Client: Which surface of the target does this binder cover? The target is a polymerase nucleotidyl transferase domain-containing protein from Candidatus Methanosuratincola, or possibly one domain of it.

Target sequence: MAKKVAPAYQSREVIYDRAHWELLGRLRSKALSVMSALCKHGLEGRVHGSVARGDVNPKSDIDIIIPEVAQSFIIEEALTKGGFQIESRELSQATPVHTVKATIYIDQTLKVTFPLIPMRGKEREFYKFGGEAGISEIEAGLRVPGIDKRLMLIVPTDYGHTERSILSYEAEAAKIVGVSLEVVLERVRVLTRRDQIGRTGIFFKRILQENETFEGALSERLSKDPSLRRLLQQRCKR

Starting minibinder, 80 residues: DEERERERARLQRAINEVKLAIRLKYYALFFLSKAESRARARGDDGLAGEIAAIMAEIKEQIEPLKELREELKRRKEALA

Folding the sequences together gives this model.
Amino acid sequence: MAKKVAPAYQSREVIYDRAHWELLGRLRSKALSVMSALCKHGLEGRVHGSVARGDVNPKSDIDIIIPEVAQSFIIEEALTKGGFQIESRELSQATPVHTVKATIYIDQTLKVTFPLIPMRGKEREFYKFGGEAGISEIEAGLRVPGIDKRLMLIVPTDYGHTERSILSYEAEAAKIVGVSLEVVLERVRVLTRRDQIGRTGIFFKRILQENETFEGALSERLSKDPSLRRLLQQRCKR
Amino acid sequence: DEERERERARLQRAINEVKLAIRLKYYALFFLSKAESRARARGDDGLAGEIAAIMAEIKEQIEPLKELREELKRRKEALA
């Protein structure tokens, strides 16, 4: 139900207290240590979500994406040499036409994700939609705008952030976070549908056993799935 | 006890390094299995046999590393 008589712009300001800034600092310090370890091995890690935007809470995770395809053993080496334990490794694919993602869980709050097949532009934009930041931005203390799972546009301010619904504001939200309107509209449809029917549909997910590699698990799927072979050919041509 | 915590940290680093060594051997096996398959597809059974022999040696090296990992875990647990 839309509300009437309110101003067209319905936003609220959130002011962060000392505990909030301390939590953000701890989460960002931990994110930076992982990103730095990756950087020492030539890997670009970018944190995304609430840690990039600044609107963290005690349940916030640290989500790091390496956007470019890399050999997974290099990533495992970088993390181990950086002093991080690898708790589990997960292979997943959201739909048959999306990339196959690798996720390394370091602890209950921190994970590193990377594609095993090159991402399309819209897949890359998903991370910008929620807000993403690299080492330079984190070191500079910068926070970035992004859209959270409530479909609220989060825009940093000096003392916290402003937030407003992106519903009926999609074009402006797209410009602010730097993604196409098409991506914003798709995310609204997906997230609104999940709320209505509770669907968590993921096409494929598997935790790797100790003797498995990400590339080996991918090869096993490729041997059994012609559609996945076509996807790989399409994205790795030239 | 500070000394116990320093020793636990040392053991944890060693555990992590052994786990990485095991992982890297599984990566080597993956790449070698690809090379073996290509050699067999070309009919080069001599090369494929040489690769398979190296893979067997790597597999044998994994088991002592697993035992070392478990021994290091036991020592760390004894300091808890």

Consultant: It covers the target helix running through S72, F73, E76, E77 and T80, the nearby Q85 and R89, and a loop and helix from E210 to G216. The binder lays its first helix across this partly acidic surface, while R69 on its second forms a salt bridge with target E210. All the structures and outcomes we discuss are computed, not measured. Each round places binder mutations on the baseline, the best design so far.

Client: If the binder carried K34→E, would its predicted binding get stronger?

Consultant: Yes, it would. K34, on the first helix, has no lasting target contact, and E34 only grazes target S219. So faint a contact hardly explains the gain. E34 enters the baseline.

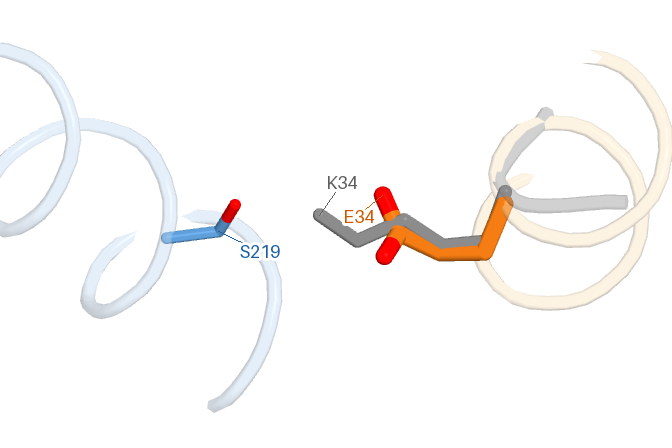
K34→E beside target S219, with the old side chain gray, the new one orange and target residues blue. The close-ups each come from a single predicted structure, whose polar contacts are dashed; some don't hold up in repeat predictions, and the text doesn't count them.

Client: True or false: I22→A + F31→Y would boost predicted affinity.

Consultant: False; it stays about level. A22 gives up isoleucine's light touch on target E210. Y31 keeps the ring against target F73, and its added hydroxyl hydrogen-bonds to Q71. A loss and a gain may cancel, or both may be minor. The baseline stands.

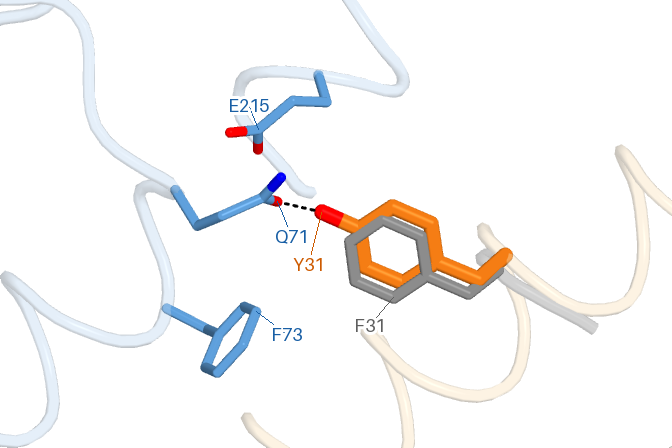
F31→Y with target Q71, F73 and E215.

Client: Does N16→W make the modelled binder stickier?

Consultant: No, less sticky. N16 brushes target T80, G83 and Q85. Tryptophan settles against G83 and Q85, but binder Q12 loses its hydrogen bond to Q85. The bulky ring may cost more in polar contact than it returns in packing, so N16 stays.

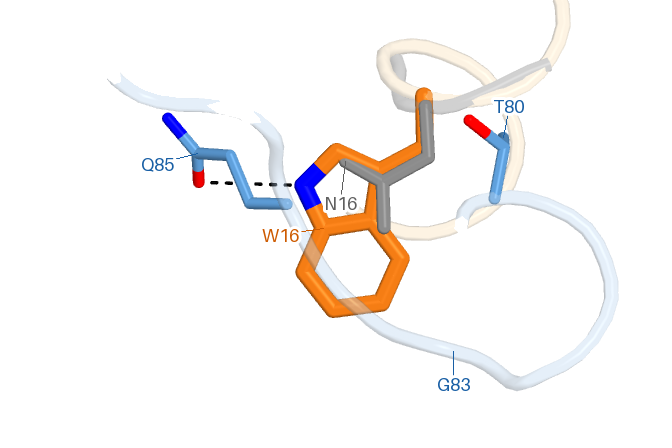
N16→W with target T80, G83 and Q85.

Client: Does K19→S + E36→A make the predicted association less stable?

Consultant: No, it becomes more stable. K19 skims target Q85 and I86, whereas S19 skims E210; position 36 is off the interface either way. Binder N16 now rests against Q85, and I22 against E210. Removing the long lysine may let the helix sit closer, though the credit can't be divided. Both mutations carry forward.

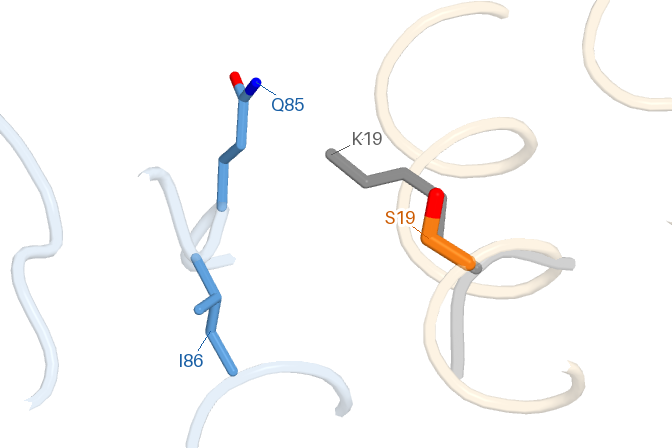
K19→S with target Q85 and I86.

Client: In what direction, if any, would L20→Y + R23→I move predicted binding?

Consultant: Sharply downward. In the baseline, L20 lies against target E76, E77 and T80, while R23 forms a salt bridge with E76 and leans on R89 despite their like charges. The variant has no reliable placement, so its contacts are unknown. Tyrosine may crowd the target helix, and isoleucine cannot make the salt bridge. Neither is kept.

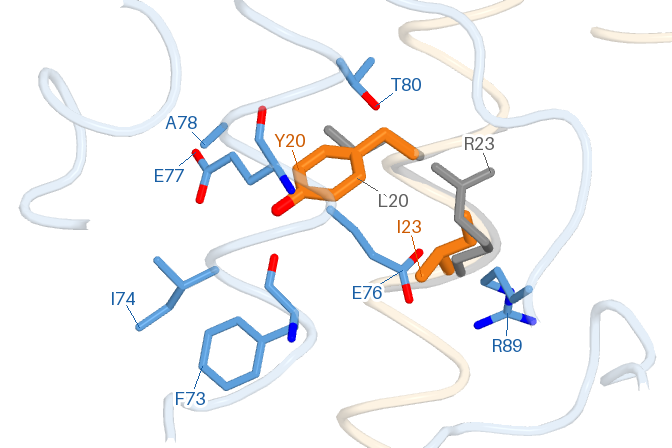
L20→Y + R23→I laid onto the baseline's pose, with target F73, E76, E77, T80 and R89.

Client: Is I22→N + L24→F a predicted gain in affinity?

Consultant: No, it reduces affinity greatly. N22 barely reaches target E210, where isoleucine packs. F24 keeps leucine's contact with target F73 and extends to E77. Binder R23 gains packing on E76, but N16 loses its packing on Q85. The polar swap or the larger ring could be responsible, and the baseline holds.

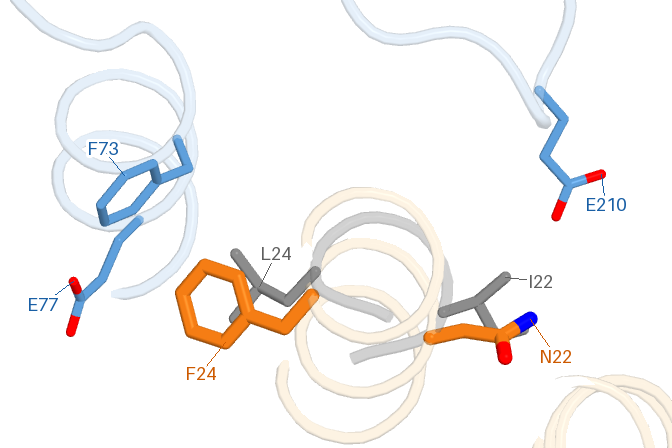
I22→N + L24→F with target F73, E77 and E210.

Client: If the binder carried L20→M, would its modelled binding get stronger?

Consultant: No, it would weaken instead. Methionine covers the same target residues, E76, E77 and T80, but binder I22 loses its packing on E210. Branched leucine may seat the helix better than a longer, more flexible chain does. L20 remains.

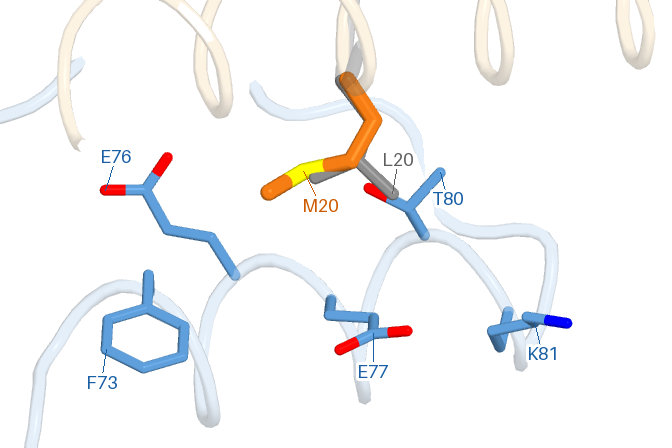
L20→M with target F73, E76, E77, T80 and K81.

Client: True or false: L24→Y + F31→Y would raise computed affinity.

Consultant: False; it falls steeply. Y24 still meets target F73 and adds a hydrogen bond to E77, but Y31 has no steady contact, where F31 lies on F73. Binder L20 picks up K81 and R23 bonds to the E210 backbone, while N16, I22 and Y27 lose packing on Q85, E210 and S72, respectively. Since Y31 is tolerated in the earlier pairing, a ring at 24 disturbing the fit is the likelier cause. Both are dropped.

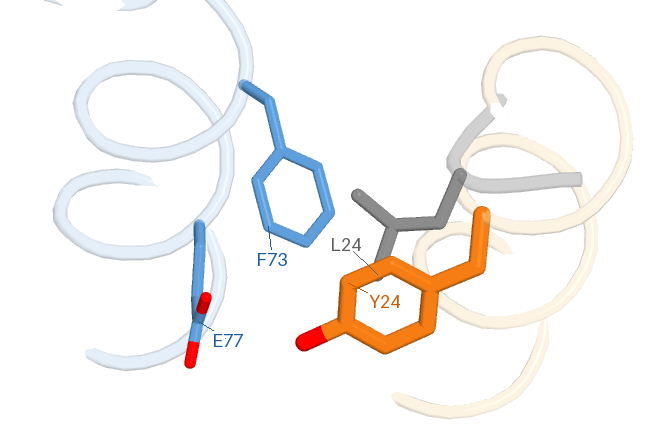
L24→Y with target F73 and E77.

Client: Does R23→I + Y26→F make the binder stickier in the predictions?

Consultant: No, far less sticky. Binder R23 can no longer pair with target E76, and Y26, which rests on target E210 and N211, loses its hydroxyl. No dependable pose emerges. Both variants with I23 end this way, which points toward the salt bridge, though neither isolates it. The baseline is unchanged.

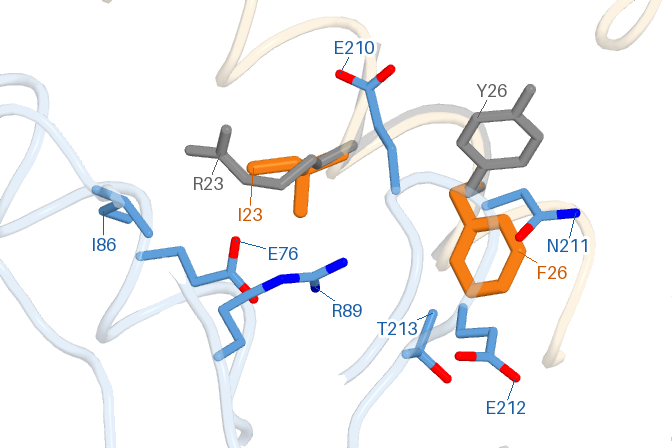
R23→I + Y26→F laid onto the baseline's pose, with target E76, R89, E210 and N211.

Client: Does Y26→E make the modelled association less stable?

Consultant: Yes, much less stable. This mutation alone leaves the binder without a convincing position on the target. It removes the ring covering target E210 and N211 and puts a negative charge near E210, so lost packing and repulsion are both plausible. Y26 stays.

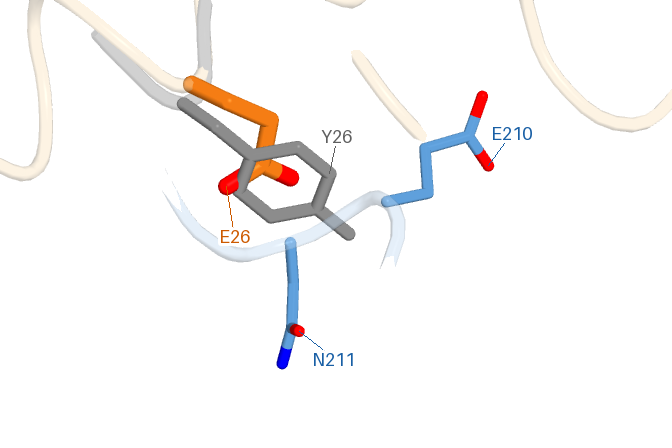
Y26→E laid onto the baseline's pose, with target E210 and N211.

Client: Which way, if at all, would R13→Q + F31→Y move expected binding?

Consultant: Upward. R13 has no steady partner, whereas Q13 hydrogen-bonds to the backbone of target T80. Y31 keeps phenylalanine's contact with target F73 and again bonds to Q71. The pair thus adds polar contacts toward opposite ends of the same target helix. Either or both may help, and both join the baseline.

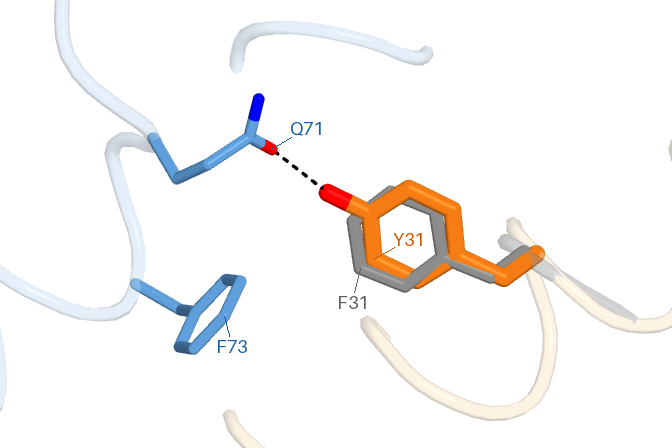
F31→Y with target Q71 and F73.

Client: Is E34→L a gain-of-affinity mutation, as predicted?

Consultant: No, affinity is essentially unchanged. Glutamate's faint contact with target S219 disappears, and leucine finds no partner. This suggests that the earlier gain at 34 owes more to removing lysine than to adding an acid. The baseline keeps E34.

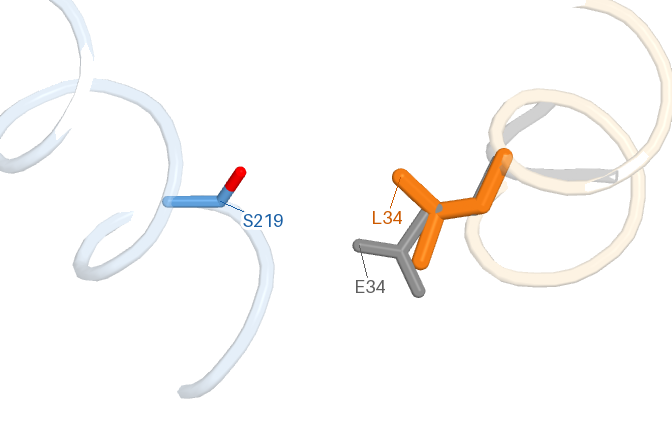
E34→L beside target S219.

Client: If the binder carried Q13→N + L20→D, would predicted binding strengthen?

Consultant: No, it would weaken greatly. The shorter N13 loses the bond to target T80's backbone. D20 hydrogen-bonds to T80, but trades leucine's packing for a negative charge beside target E77, a probable repulsion. Binder R23 also leaves R89, and F30 loses S219 while gaining T213. Either mutation could contribute, and neither is retained.

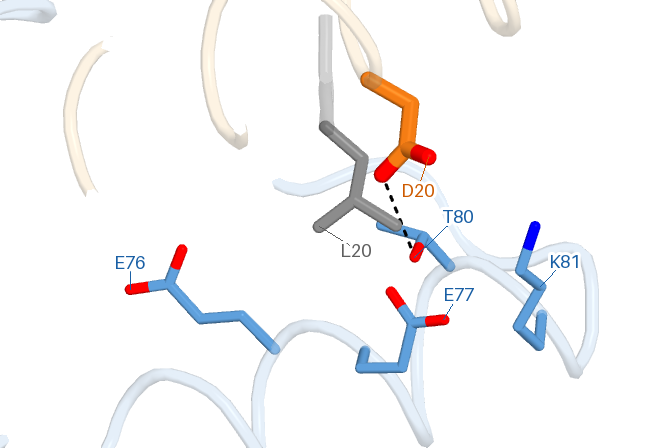
L20→D with target E76, E77, T80 and K81.

Client: True or false: S19→D + Y31→W would boost modelled affinity.

Consultant: False; it drops a long way. D19 puts a like charge near target E210, which serine merely brushes. W31 lies against target E215, abandoning Q71 and F73. Binder R23 gains a hydrogen bond to T80 but loses packing on R89, as I22 does on E210. Repulsion and an oversized ring are both suspects. The baseline stands.

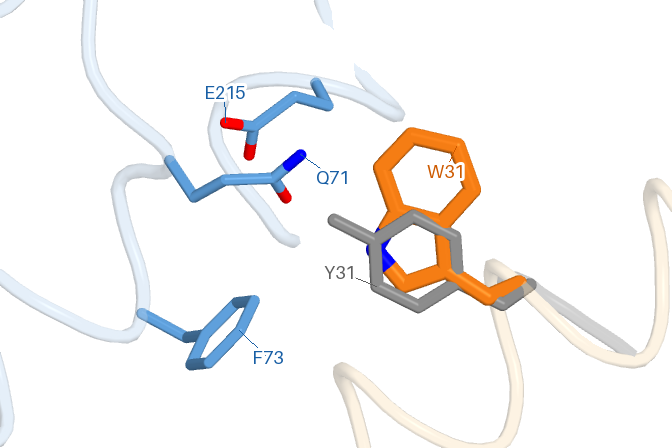
Y31→W with target Q71, F73 and E215.

Client: Does A35→G + R75→Q make the binder stickier, by prediction?

Consultant: Yes, stickier. Neither position 35 on the first helix nor 75 on the second holds a target contact, before or after. The contacts don't explain this one, particularly as glycine usually destabilizes a helix. Both mutations enter the baseline.

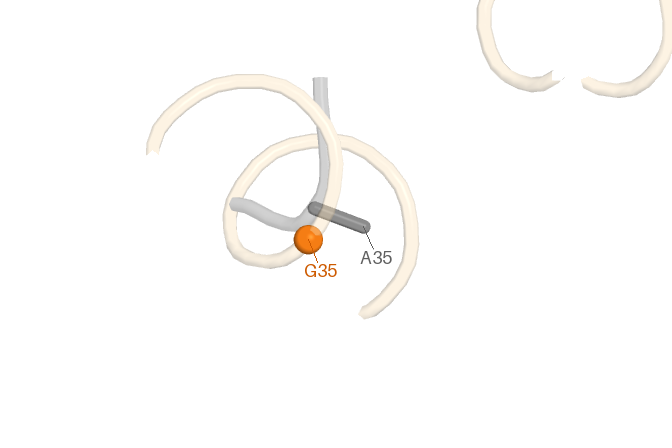
A35→G, with no target residue close enough to be drawn.

Client: Does Y27→W make the computed association less stable?

Consultant: Yes, less stable. Y27 hydrogen-bonds to target S72 and E76 while nestling against them, F73 and T213. Tryptophan keeps F73 and T213, reaches Q71 and bonds to E215, but forfeits the S72 and E76 bonds. Binder Y31 also slips off F73. Tyrosine's size and hydroxyl seem better matched to this spot, so Y27 stays.

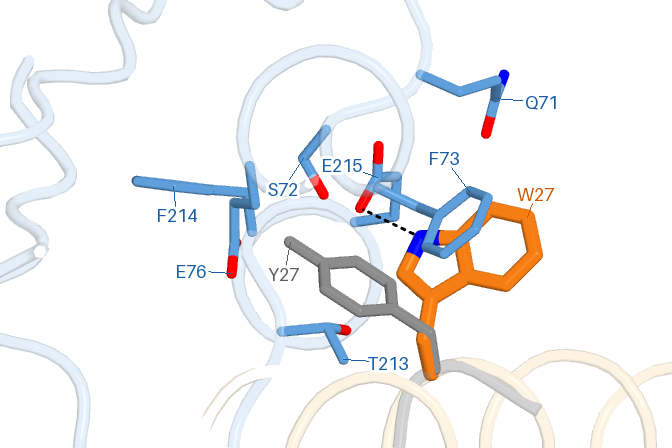
Y27→W with target Q71, S72, F73, E76, T213 and E215.

Client: Which design comes out best overall?

Consultant: The one carrying R13→Q + K19→S + F31→Y + K34→E + A35→G + E36→A + R75→Q. It is predicted to bind far better than the start, with a confidently modelled interface.

Final sequence: DEERERERARLQQAINEVSLAIRLKYYALFYLSEGASRARARGDDGLAGEIAAIMAEIKEQIEPLKELREELKRQKEALA

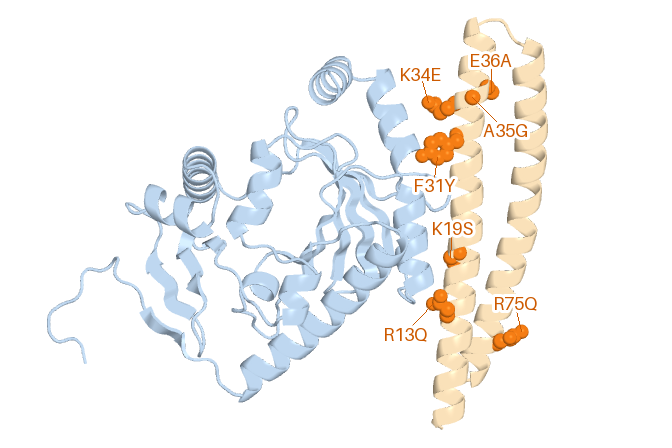
The whole final complex, with the target pale blue, the binder pale orange and side chains that differ from the start as orange spheres.

Client: What does this target want from a binder?

Consultant: The predictions favor a helix with a closely fitted core: leucine at 20 against target E76, E77 and T80, arginine at 23 pairing with E76, tyrosine at 26 over E210 and N211, and tyrosine at 27 bonding to S72 and E76. Hydrophobic L24 and aromatic Y31 cover target F73, with Y31 also bonding to Q71.

Around that core, they favor the binder's polar Q13 and N16 near target T80 and Q85, a small neutral residue at 19, and I22 against E210. Binder F30, on target E215, G216 and S219, and R69, paired with E210, also contribute contacts but are never varied. At 34, glutamate or leucine does better than lysine.

The predictions argue against tryptophan at 16 or 27, methionine at 20 and an acid at 26. With less certainty, since these mutations come in pairs, they also disfavor acids at 19 or 20, rings at 20 or 24, tryptophan at 31 and losing R23. On this surface, a new contact is seldom worth disturbing those already in place.